# Tuning a minibinder against a DUF2090 protein

The target is a bacterial DUF2090 domain-containing protein.

Target sequence: MSRRIRRNNRLAKLAKRGYRGHPIATVAYYGPDNRIATKVAVGIVTDESSEVSALKRWFSEAADIRQDAGIAAEIVTFIRQHGAKSVVVTDRIIGCPHEAGKDYPEGSTCPQCPFWANRDRFTHEIIE

Starting binder sequence: MAEFERILRKFYKAGRAYGRLLRKRSRSRRERRRARRLRRLVKKYFRQLDAIVRAYPDKGDEMMIFFDAAAVFYNGLMNQ

The two are predicted to dock like this:
């Protein structure tokens, strides 16, 4: 319990510092629904951002990746390795871990993650 | 994607200009008026970015990386 909370809190504490300039590290969680995160993507945005300068992805089979201490440590290492001055983390799952145009047709709903169909990715409410 | 990138450039241009005015020790009447206009413009562009990411919820993680970076910059700027 406390070890799990502390591991998540390390990323949260980095994010609580707010904007401290570029580079900015972004940490976003994805899952088939809003209950369990099965993917985390970490991007490094160096300045005025026309490009992501580095991007790394981690995946889990079934466990919530937000609770994985090893992956959390790897994320912190990656962030530090790239000299990020600011970190943004939202603990909320913001969408399906698959990608339109790669894992399923562009313009259609992911067949493996029907939860996200017609749903606001930030509030998780059904869109009329 | 081209529309998002265009708005993002305008967002950062306005945001940097606004940030420079906020960091000045004192501001003239003209500068205070410019700061108010820039603040409104930064908010407008951020709302446009938010609308785009909502309209394309499955575009992939790259657009979300740019949006999240913009959001932390925006929050830092607006909570001065």
């Amino acid at each position: 319990m406390s070890r799990r909370i502390r591991r998540n809190n390390r990323l949260a504490k980095l994010a609580k510092r707010g904007y401290r300039g570029h580079p900015i590290a972004t940490v976003a969680y994805y899952g088939p629904d809003n209950r369990i995160a099965t993917k985390v993507a970490v991007g490094i945005v160096t300045d005025e951002s026309s490009e992501v300068s580095a991007l790394k992805r981690w995946f889990s089979e079934a466990a919530d990746i937000r609770q994985d201490a090893g992956i959390a440590a790897e994320i912190v290492t990656f962030i530090r390795q790239h000299g990020a001055k600011s970190v943004v983390v939202t603990d909320r799952i913001i969408g399906c871990p698959h990608e339109a145009g790669k894992d399923y047709p562009e313009g259609s709903t992911c067949p493996q993650c029907p939860f996200w169909a017609n749903r606001d990715r930030f509030t998780h409410e059904i869109i009329e | 994607m081209a529309e998002f990138e265009r708005i993002l450039r305008k967002f950062y241009k306005a945001g940097r200009a606004y940030g420079r005015l906020l960091r000045k020790r004192s501001r003239s009447r003209r500068e205070r008026r410019r700061a108010r206009r820039l603040r409104r413009l930064v908010k407008k562009y951020f709302r446009q970015l938010d609308a785009i990411v909502r309209a394309y919820p499955d575009k992939g993680d790259e657009m979300m990386i740019f949006f999240d970076a913009a959001a932390v910059f925006y929050n830092g700027l607006m909570n001065q």

All structures and binding effects described here are computed rather than measured.

## p.Phe73Ala

Phe73, on the binder's third helix, rests against target Tyr19. What happens when alanine replaces it?

Prediction: The variant ranks worse and is set aside. Ala73 makes no lasting contact, and the binder sits differently, suggesting that the aromatic pairing with Tyr19 helps position it.

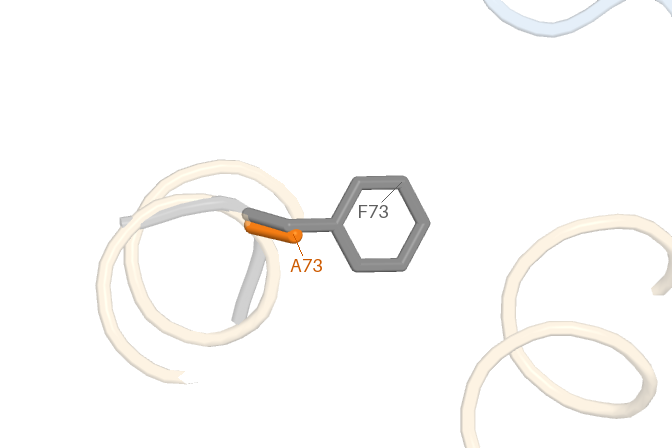
Close-up of p.Phe73Ala with the old binder overlaid on the new pose, the old side chain gray and the new one orange; target residues, blue elsewhere, are too distant to appear. Throughout, dashed lines are the polar contacts of just the one model drawn; the text counts only contacts that most of the models share.

## p.Asp58Arg

Asp58, in the loop before the binder's third helix, touches target Ala100. How does a long, positive arginine fare here?

Prediction: The substitution is expected to reduce affinity sharply, so Asp58 stays. Arg58 finds no stable partner and the binding pose changes. Its length or charge may suit this loop poorly.

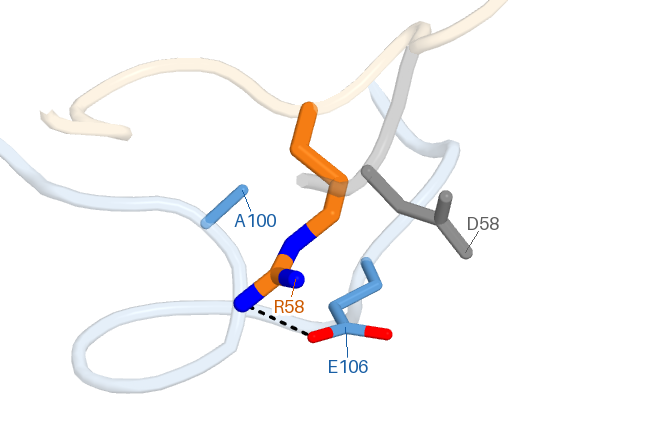
The p.Asp58Arg site with target Ala100 and Glu106, the old binder overlaid on the new pose.

## p.Phe73Tyr

Tyrosine adds a hydroxyl to binder Phe73, the ring that meets target Tyr19. Does that addition matter?

Prediction: The modelled interface deteriorates, and phenylalanine is retained. The binder adopts another pose, with Tyr73 against target Val88. As with alanine, the Tyr19 contact disappears, so an aromatic ring alone seems insufficient.

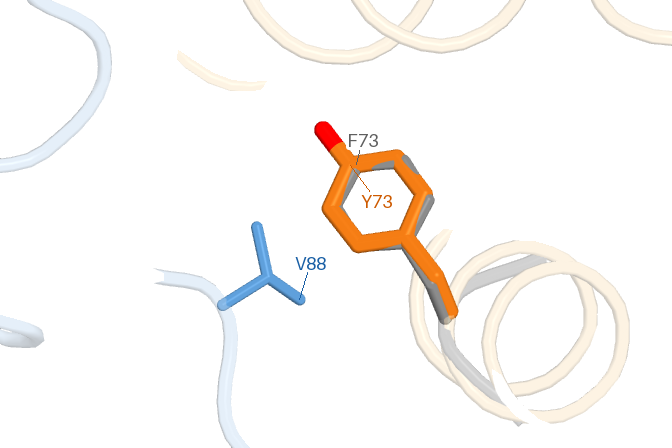
The p.Phe73Tyr site with target Val88, the old binder overlaid on the new pose.

## p.Arg54Phe

Arg54, on the binder's second helix, forms a salt bridge with target Asp120 and leans on Phe122. What comes of trading its charge for a ring?

Prediction: The variant is less likely to bind, by the model, and is dropped. Phe54 touches target Ile127 in place of the former partners, which probably fails to repay the lost salt bridge.

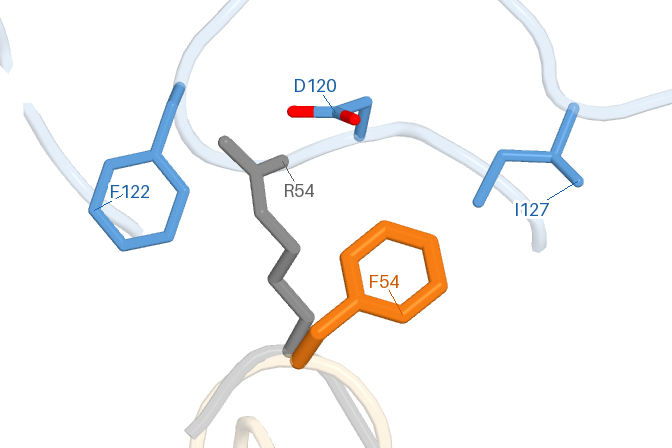
The p.Arg54Phe site with target Asp120, Phe122 and Ile127.

## p.Asp58Leu

Leucine is close to aspartate in size but hydrophobic. Can it take over from binder Asp58 beside target Ala100?

Prediction: It ranks far worse, and Asp58 again remains. The binder cannot be placed reliably, leaving no new contacts to interpret. One possibility is that this loop position needs a polar side chain.

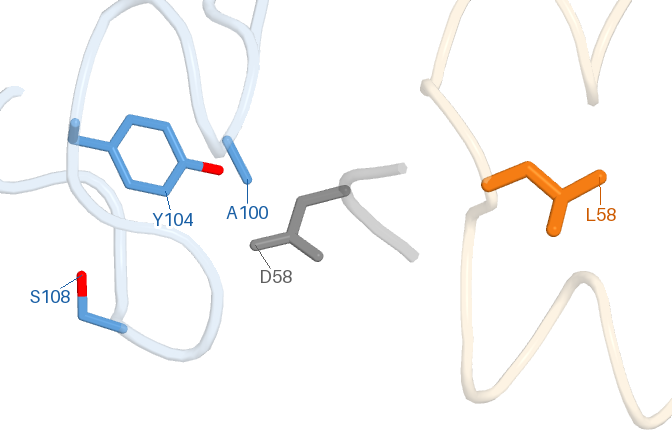
The p.Asp58Leu variant overlaid on the earlier pose, with target Ala100, Tyr104 and Ser108.

## p.Val72Lys

Val72, on the binder's third helix, contacts target Tyr19 and Ile24. What does a longer, charged lysine do?

Prediction: The substitution is expected to enhance affinity and enters the working design. Lys72 keeps those contacts, reaches target Gly18, Ser86, Val87 and Val88, and hydrogen-bonds to the backbones of Ala15 and Val87. A flexible hydrocarbon stem with an amine tip plausibly suits this mixed surface, though the new bonds need not be essential.

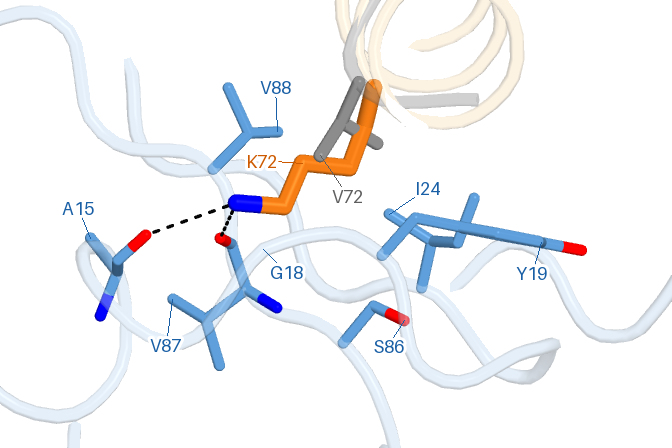
The p.Val72Lys site with target residues including Ala15, Tyr19, Ile24 and Val87.

## p.Val53Glu

On the binder's second helix, Val53 lies against target Phe122 and makes a backbone hydrogen bond to Arg121. How is glutamate received?

Prediction: The variant is much less likely to bind, by the model, so valine stays. No dependable binding arrangement emerges. Pressing a carboxylate against the nonpolar Phe122 ring may be costly.

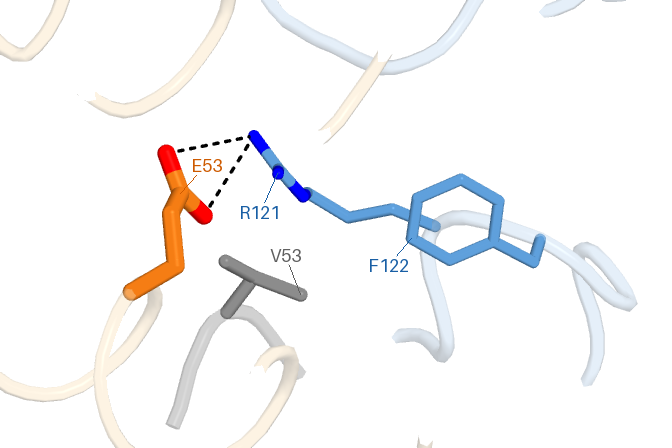
The p.Val53Glu site with target Arg121 and Phe122.

## p.Lys72Trp

Binder Lys72 runs past target Tyr19, Ile24 and Val88 to the backbones of Ala15 and Val87. How does tryptophan compare?

Prediction: It ranks far worse than the working design, which keeps lysine. The binder's placement becomes uncertain, perhaps because the broad, rigid ring cannot fit where valine and lysine do.

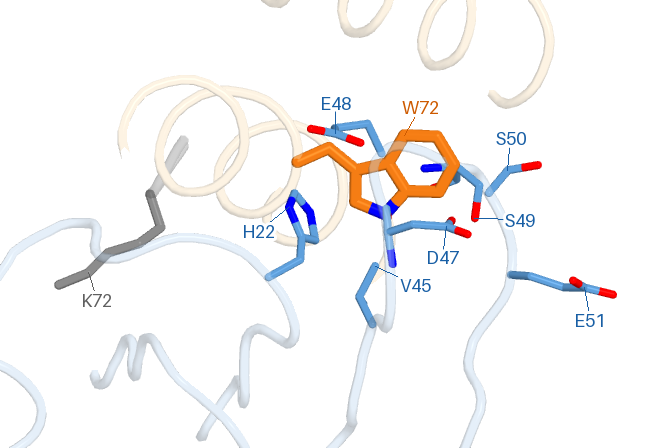
The p.Lys72Trp variant overlaid on the earlier pose, with target residues including His22, Val45 and Glu48.

## p.Phe66Leu

Phe66, on the binder's third helix, meets the target loop at Ser50, Glu51 and Val52. What follows from a smaller hydrophobic side chain?

Prediction: The modelled interface improves, and Leu66 is carried forward. It touches the same loop residues. Elsewhere, binder Glu5, Glu62 and Ile65 gain contacts with target Ser50, Val52 and Thr26, respectively, while binder Asp61 loses its packing against Tyr30 and binder Met64 leaves Arg121. Leucine may let the helix settle more comfortably.

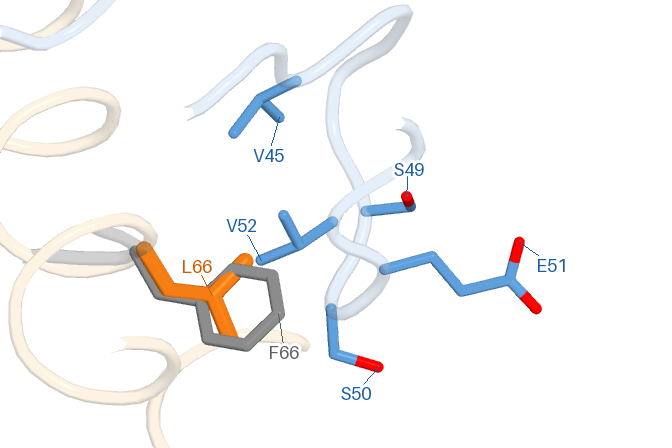
The p.Phe66Leu site with target Val45 and Ser49 through Val52.

## p.Asp68Gly

Asp68, also on the binder's third helix, presses against target strand residues Thr26 and Val88. What if its side chain is removed altogether?

Prediction: The variant is more likely to bind, by the model, and becomes the working design. Gly68 only grazes those residues, but binder Asp61 gains a hydrogen bond to target Tyr30, and binder Ile65 gains a backbone hydrogen bond to target Thr26 and contact with Val42. Glycine usually destabilizes helices, but removing a partly buried charge may outweigh that cost.

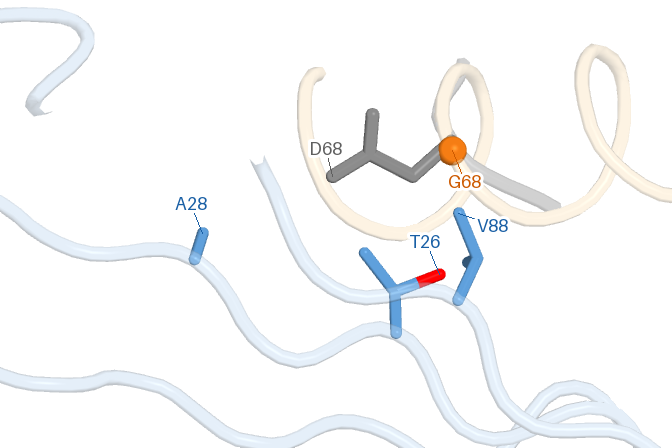
The p.Asp68Gly site with target Thr26, Ala28 and Val88.

## p.Phe67Tyr

Phe67, on the binder's third helix, sits against target Phe122. What does an added hydroxyl bring?

Prediction: The variant ranks about the same and is not adopted. Tyr67 keeps the Phe122 contact, and its hydroxyl apparently adds nothing useful.

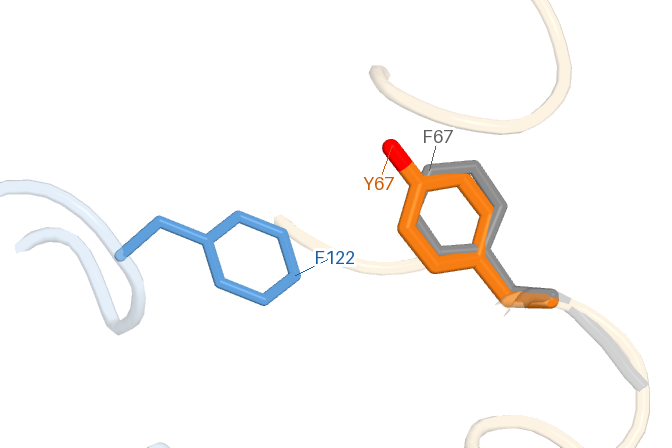
The p.Phe67Tyr site with target Phe122.

## p.Lys72Thr

Binder Lys72 still bonds to the target backbone at Ala15 and Val87 and touches the surrounding residues. How does a short, polar threonine compare?

Prediction: Expected affinity is essentially unchanged, and lysine stays. Thr72 touches only target Tyr19 and Ile24. Binder Tyr12, Arg16 and Phe73 gain contacts around target Glu48 and Ser49, while binder Ile65 and Leu66 lose theirs with target Val42 and Val45. The gains may compensate, making lysine's hydrogen bonds dispensable in this working design.

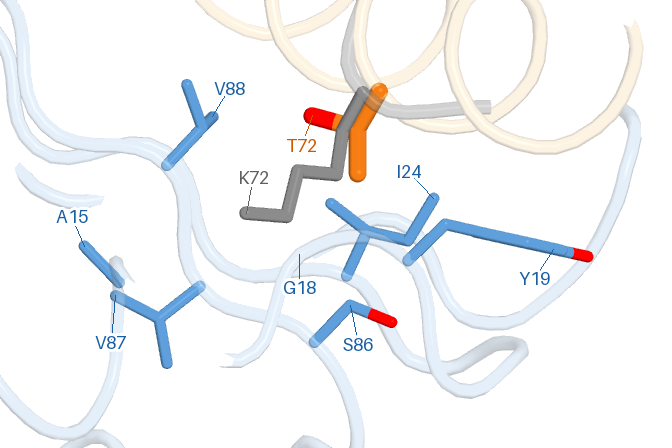
The p.Lys72Thr site with target residues including Ala15, Tyr19, Ile24 and Val87.

## p.Asp58Gln

Glutamine is polar but uncharged. What happens when it replaces binder Asp58 against target Ala100?

Prediction: The variant ranks level with the working design, which keeps aspartate. Gln58 touches target Ala100 and Tyr104, and its backbone hydrogen-bonds to that of Ala100. Taken with arginine and leucine, this suggests a preference for polarity without positive charge.

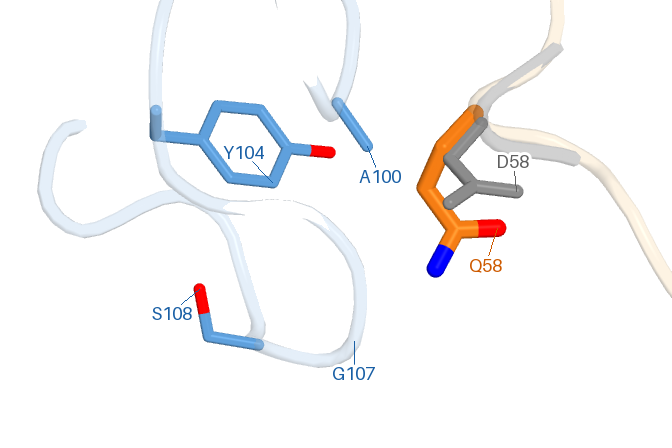
The p.Asp58Gln site with target Ala100, Tyr104, Gly107 and Ser108.

## p.Arg9Ser

Arg9, on the binder's first helix, just brushes target Ser50. Does shortening it to serine make a difference?

Prediction: The variant is about as likely to bind, by the model, and is not kept. Ser9 has no persistent target contact, so the original one probably contributes little.

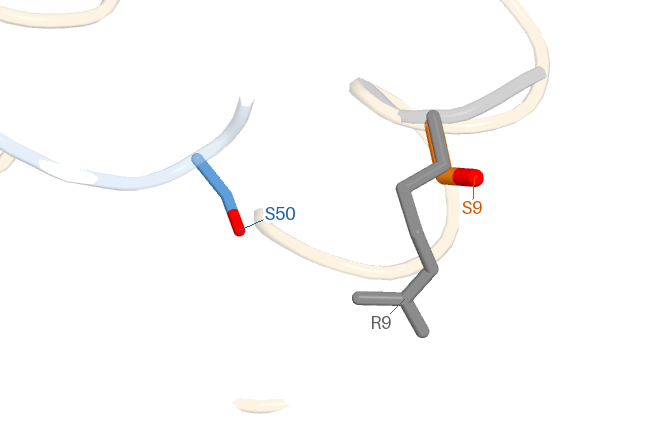
The p.Arg9Ser site with target Ser50.

## p.Met64Ala

Met64 reaches from the binder's third helix to target Ile94 and Phe122. What is the effect of trimming it to alanine?

Prediction: The ranking hardly moves, and methionine remains. Ala64 only skims target Thr26, Tyr30, Ile94 and Arg121. Binder Asp61 loses its hydrogen bond to Tyr30, and binder Ile65 leaves target Val42. The contacts do not explain why these losses are tolerated.

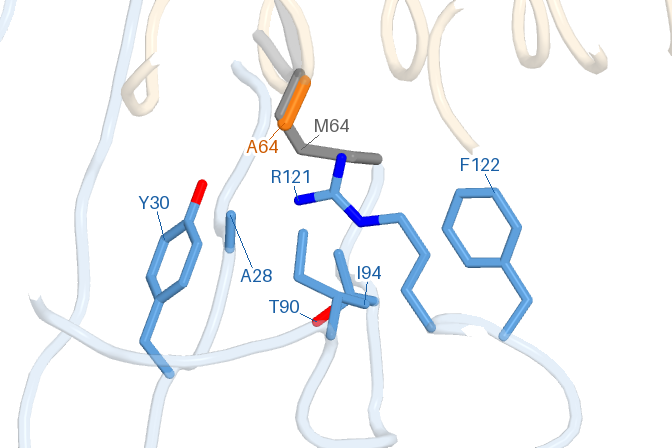
The p.Met64Ala site with target residues including Tyr30, Ile94, Arg121 and Phe122.

## p.Ala69Glu

Ala69, on the binder's third helix, nestles against target Ile24 and Val45, with a backbone hydrogen bond to Thr26. How does glutamate fare there?

Prediction: The modelled interface deteriorates badly, so alanine stays. Glu69 still meets Ile24 and Val45 and hydrogen-bonds to target His22, but the Thr26 bond is gone, and binder Ile65 and Leu66 lose some packing. Crowding a charge against hydrophobic side chains is the likely penalty.

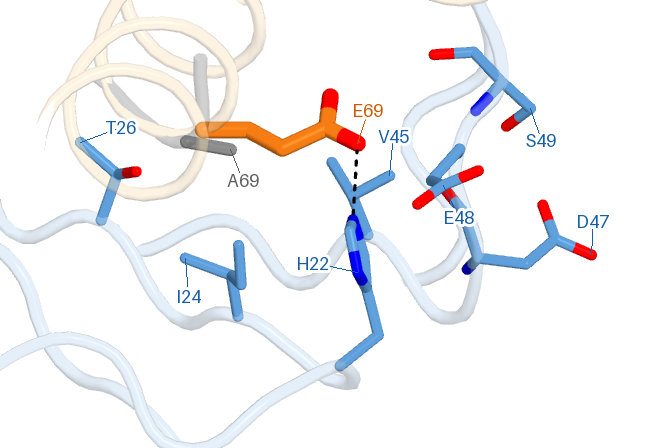
The p.Ala69Glu site with target residues including His22, Ile24, Thr26 and Val45.

## p.Arg16Met

Arg16, on the binder's first helix, lies alongside target Glu48. What changes with an uncharged methionine?

Prediction: Expected affinity holds steady, and arginine is retained. Met16 also touches Glu48, suggesting that this contact depends little on charge.

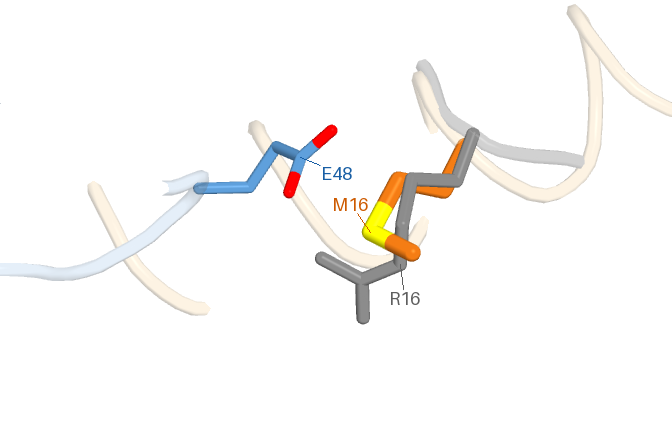
The p.Arg16Met site with target Glu48.

## p.Gly76Phe

Gly76, late in the binder's third helix, makes only glancing contact with target Tyr19. What does adding a ring do?

Prediction: The variant ranks about the same, so glycine stays. Phe76 rests on Tyr19 while binder Lys72 loses contact with target Ser86, and these effects may cancel.

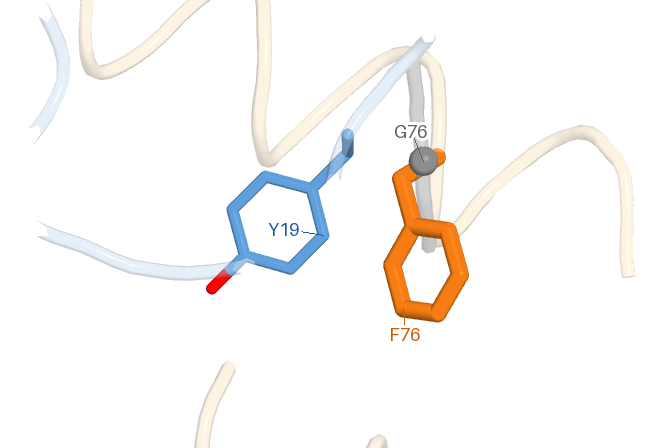
The p.Gly76Phe site with target Tyr19.

## What this target wants from a binder

The best design is p.Phe66Leu/p.Asp68Gly/p.Val72Lys. It ranks far better than the start, and its interface is predicted with confidence.

Final binder sequence: MAEFERILRKFYKAGRAYGRLLRKRSRSRRERRRARRLRRLVKKYFRQLDAIVRAYPDKGDEMMILFGAAAKFYNGLMNQ

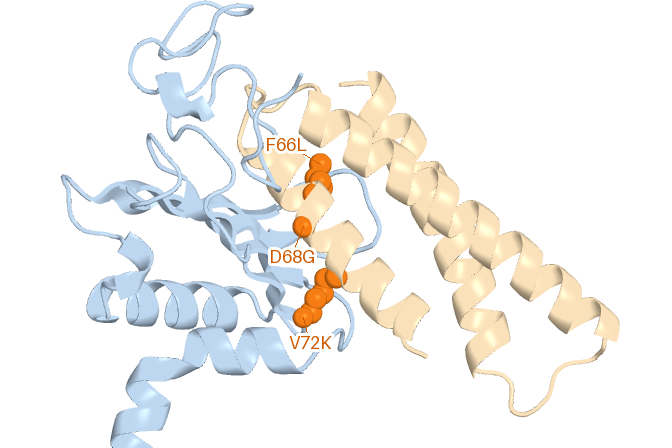
The final complex, with the target pale blue, the binder pale orange and side chains that differ from the start as orange spheres.

The binder's third helix carries most of the modelled interface. Its Asp61 forms salt bridges with target Lys39 and Arg57, and its Ile65 lies across the target strands, although neither is varied here. Along that helix, the predictions favor leucine over phenylalanine at 66, tiny uncharged residues at 68 and 69, lysine or threonine at 72, and phenylalanine at 73.

Elsewhere on the binder, they favor hydrophobic Val53 against target Phe122, Arg54 paired with target Asp120, and aspartate or glutamine at 58. Binder positions 9, 16, 64, 67 and 76 tolerate the substitutions tried. The predictions argue against acidic side chains at 53, 68 and 69, phenylalanine at 54, arginine or leucine at 58, a bulky ring at 72, and alanine or tyrosine at 73.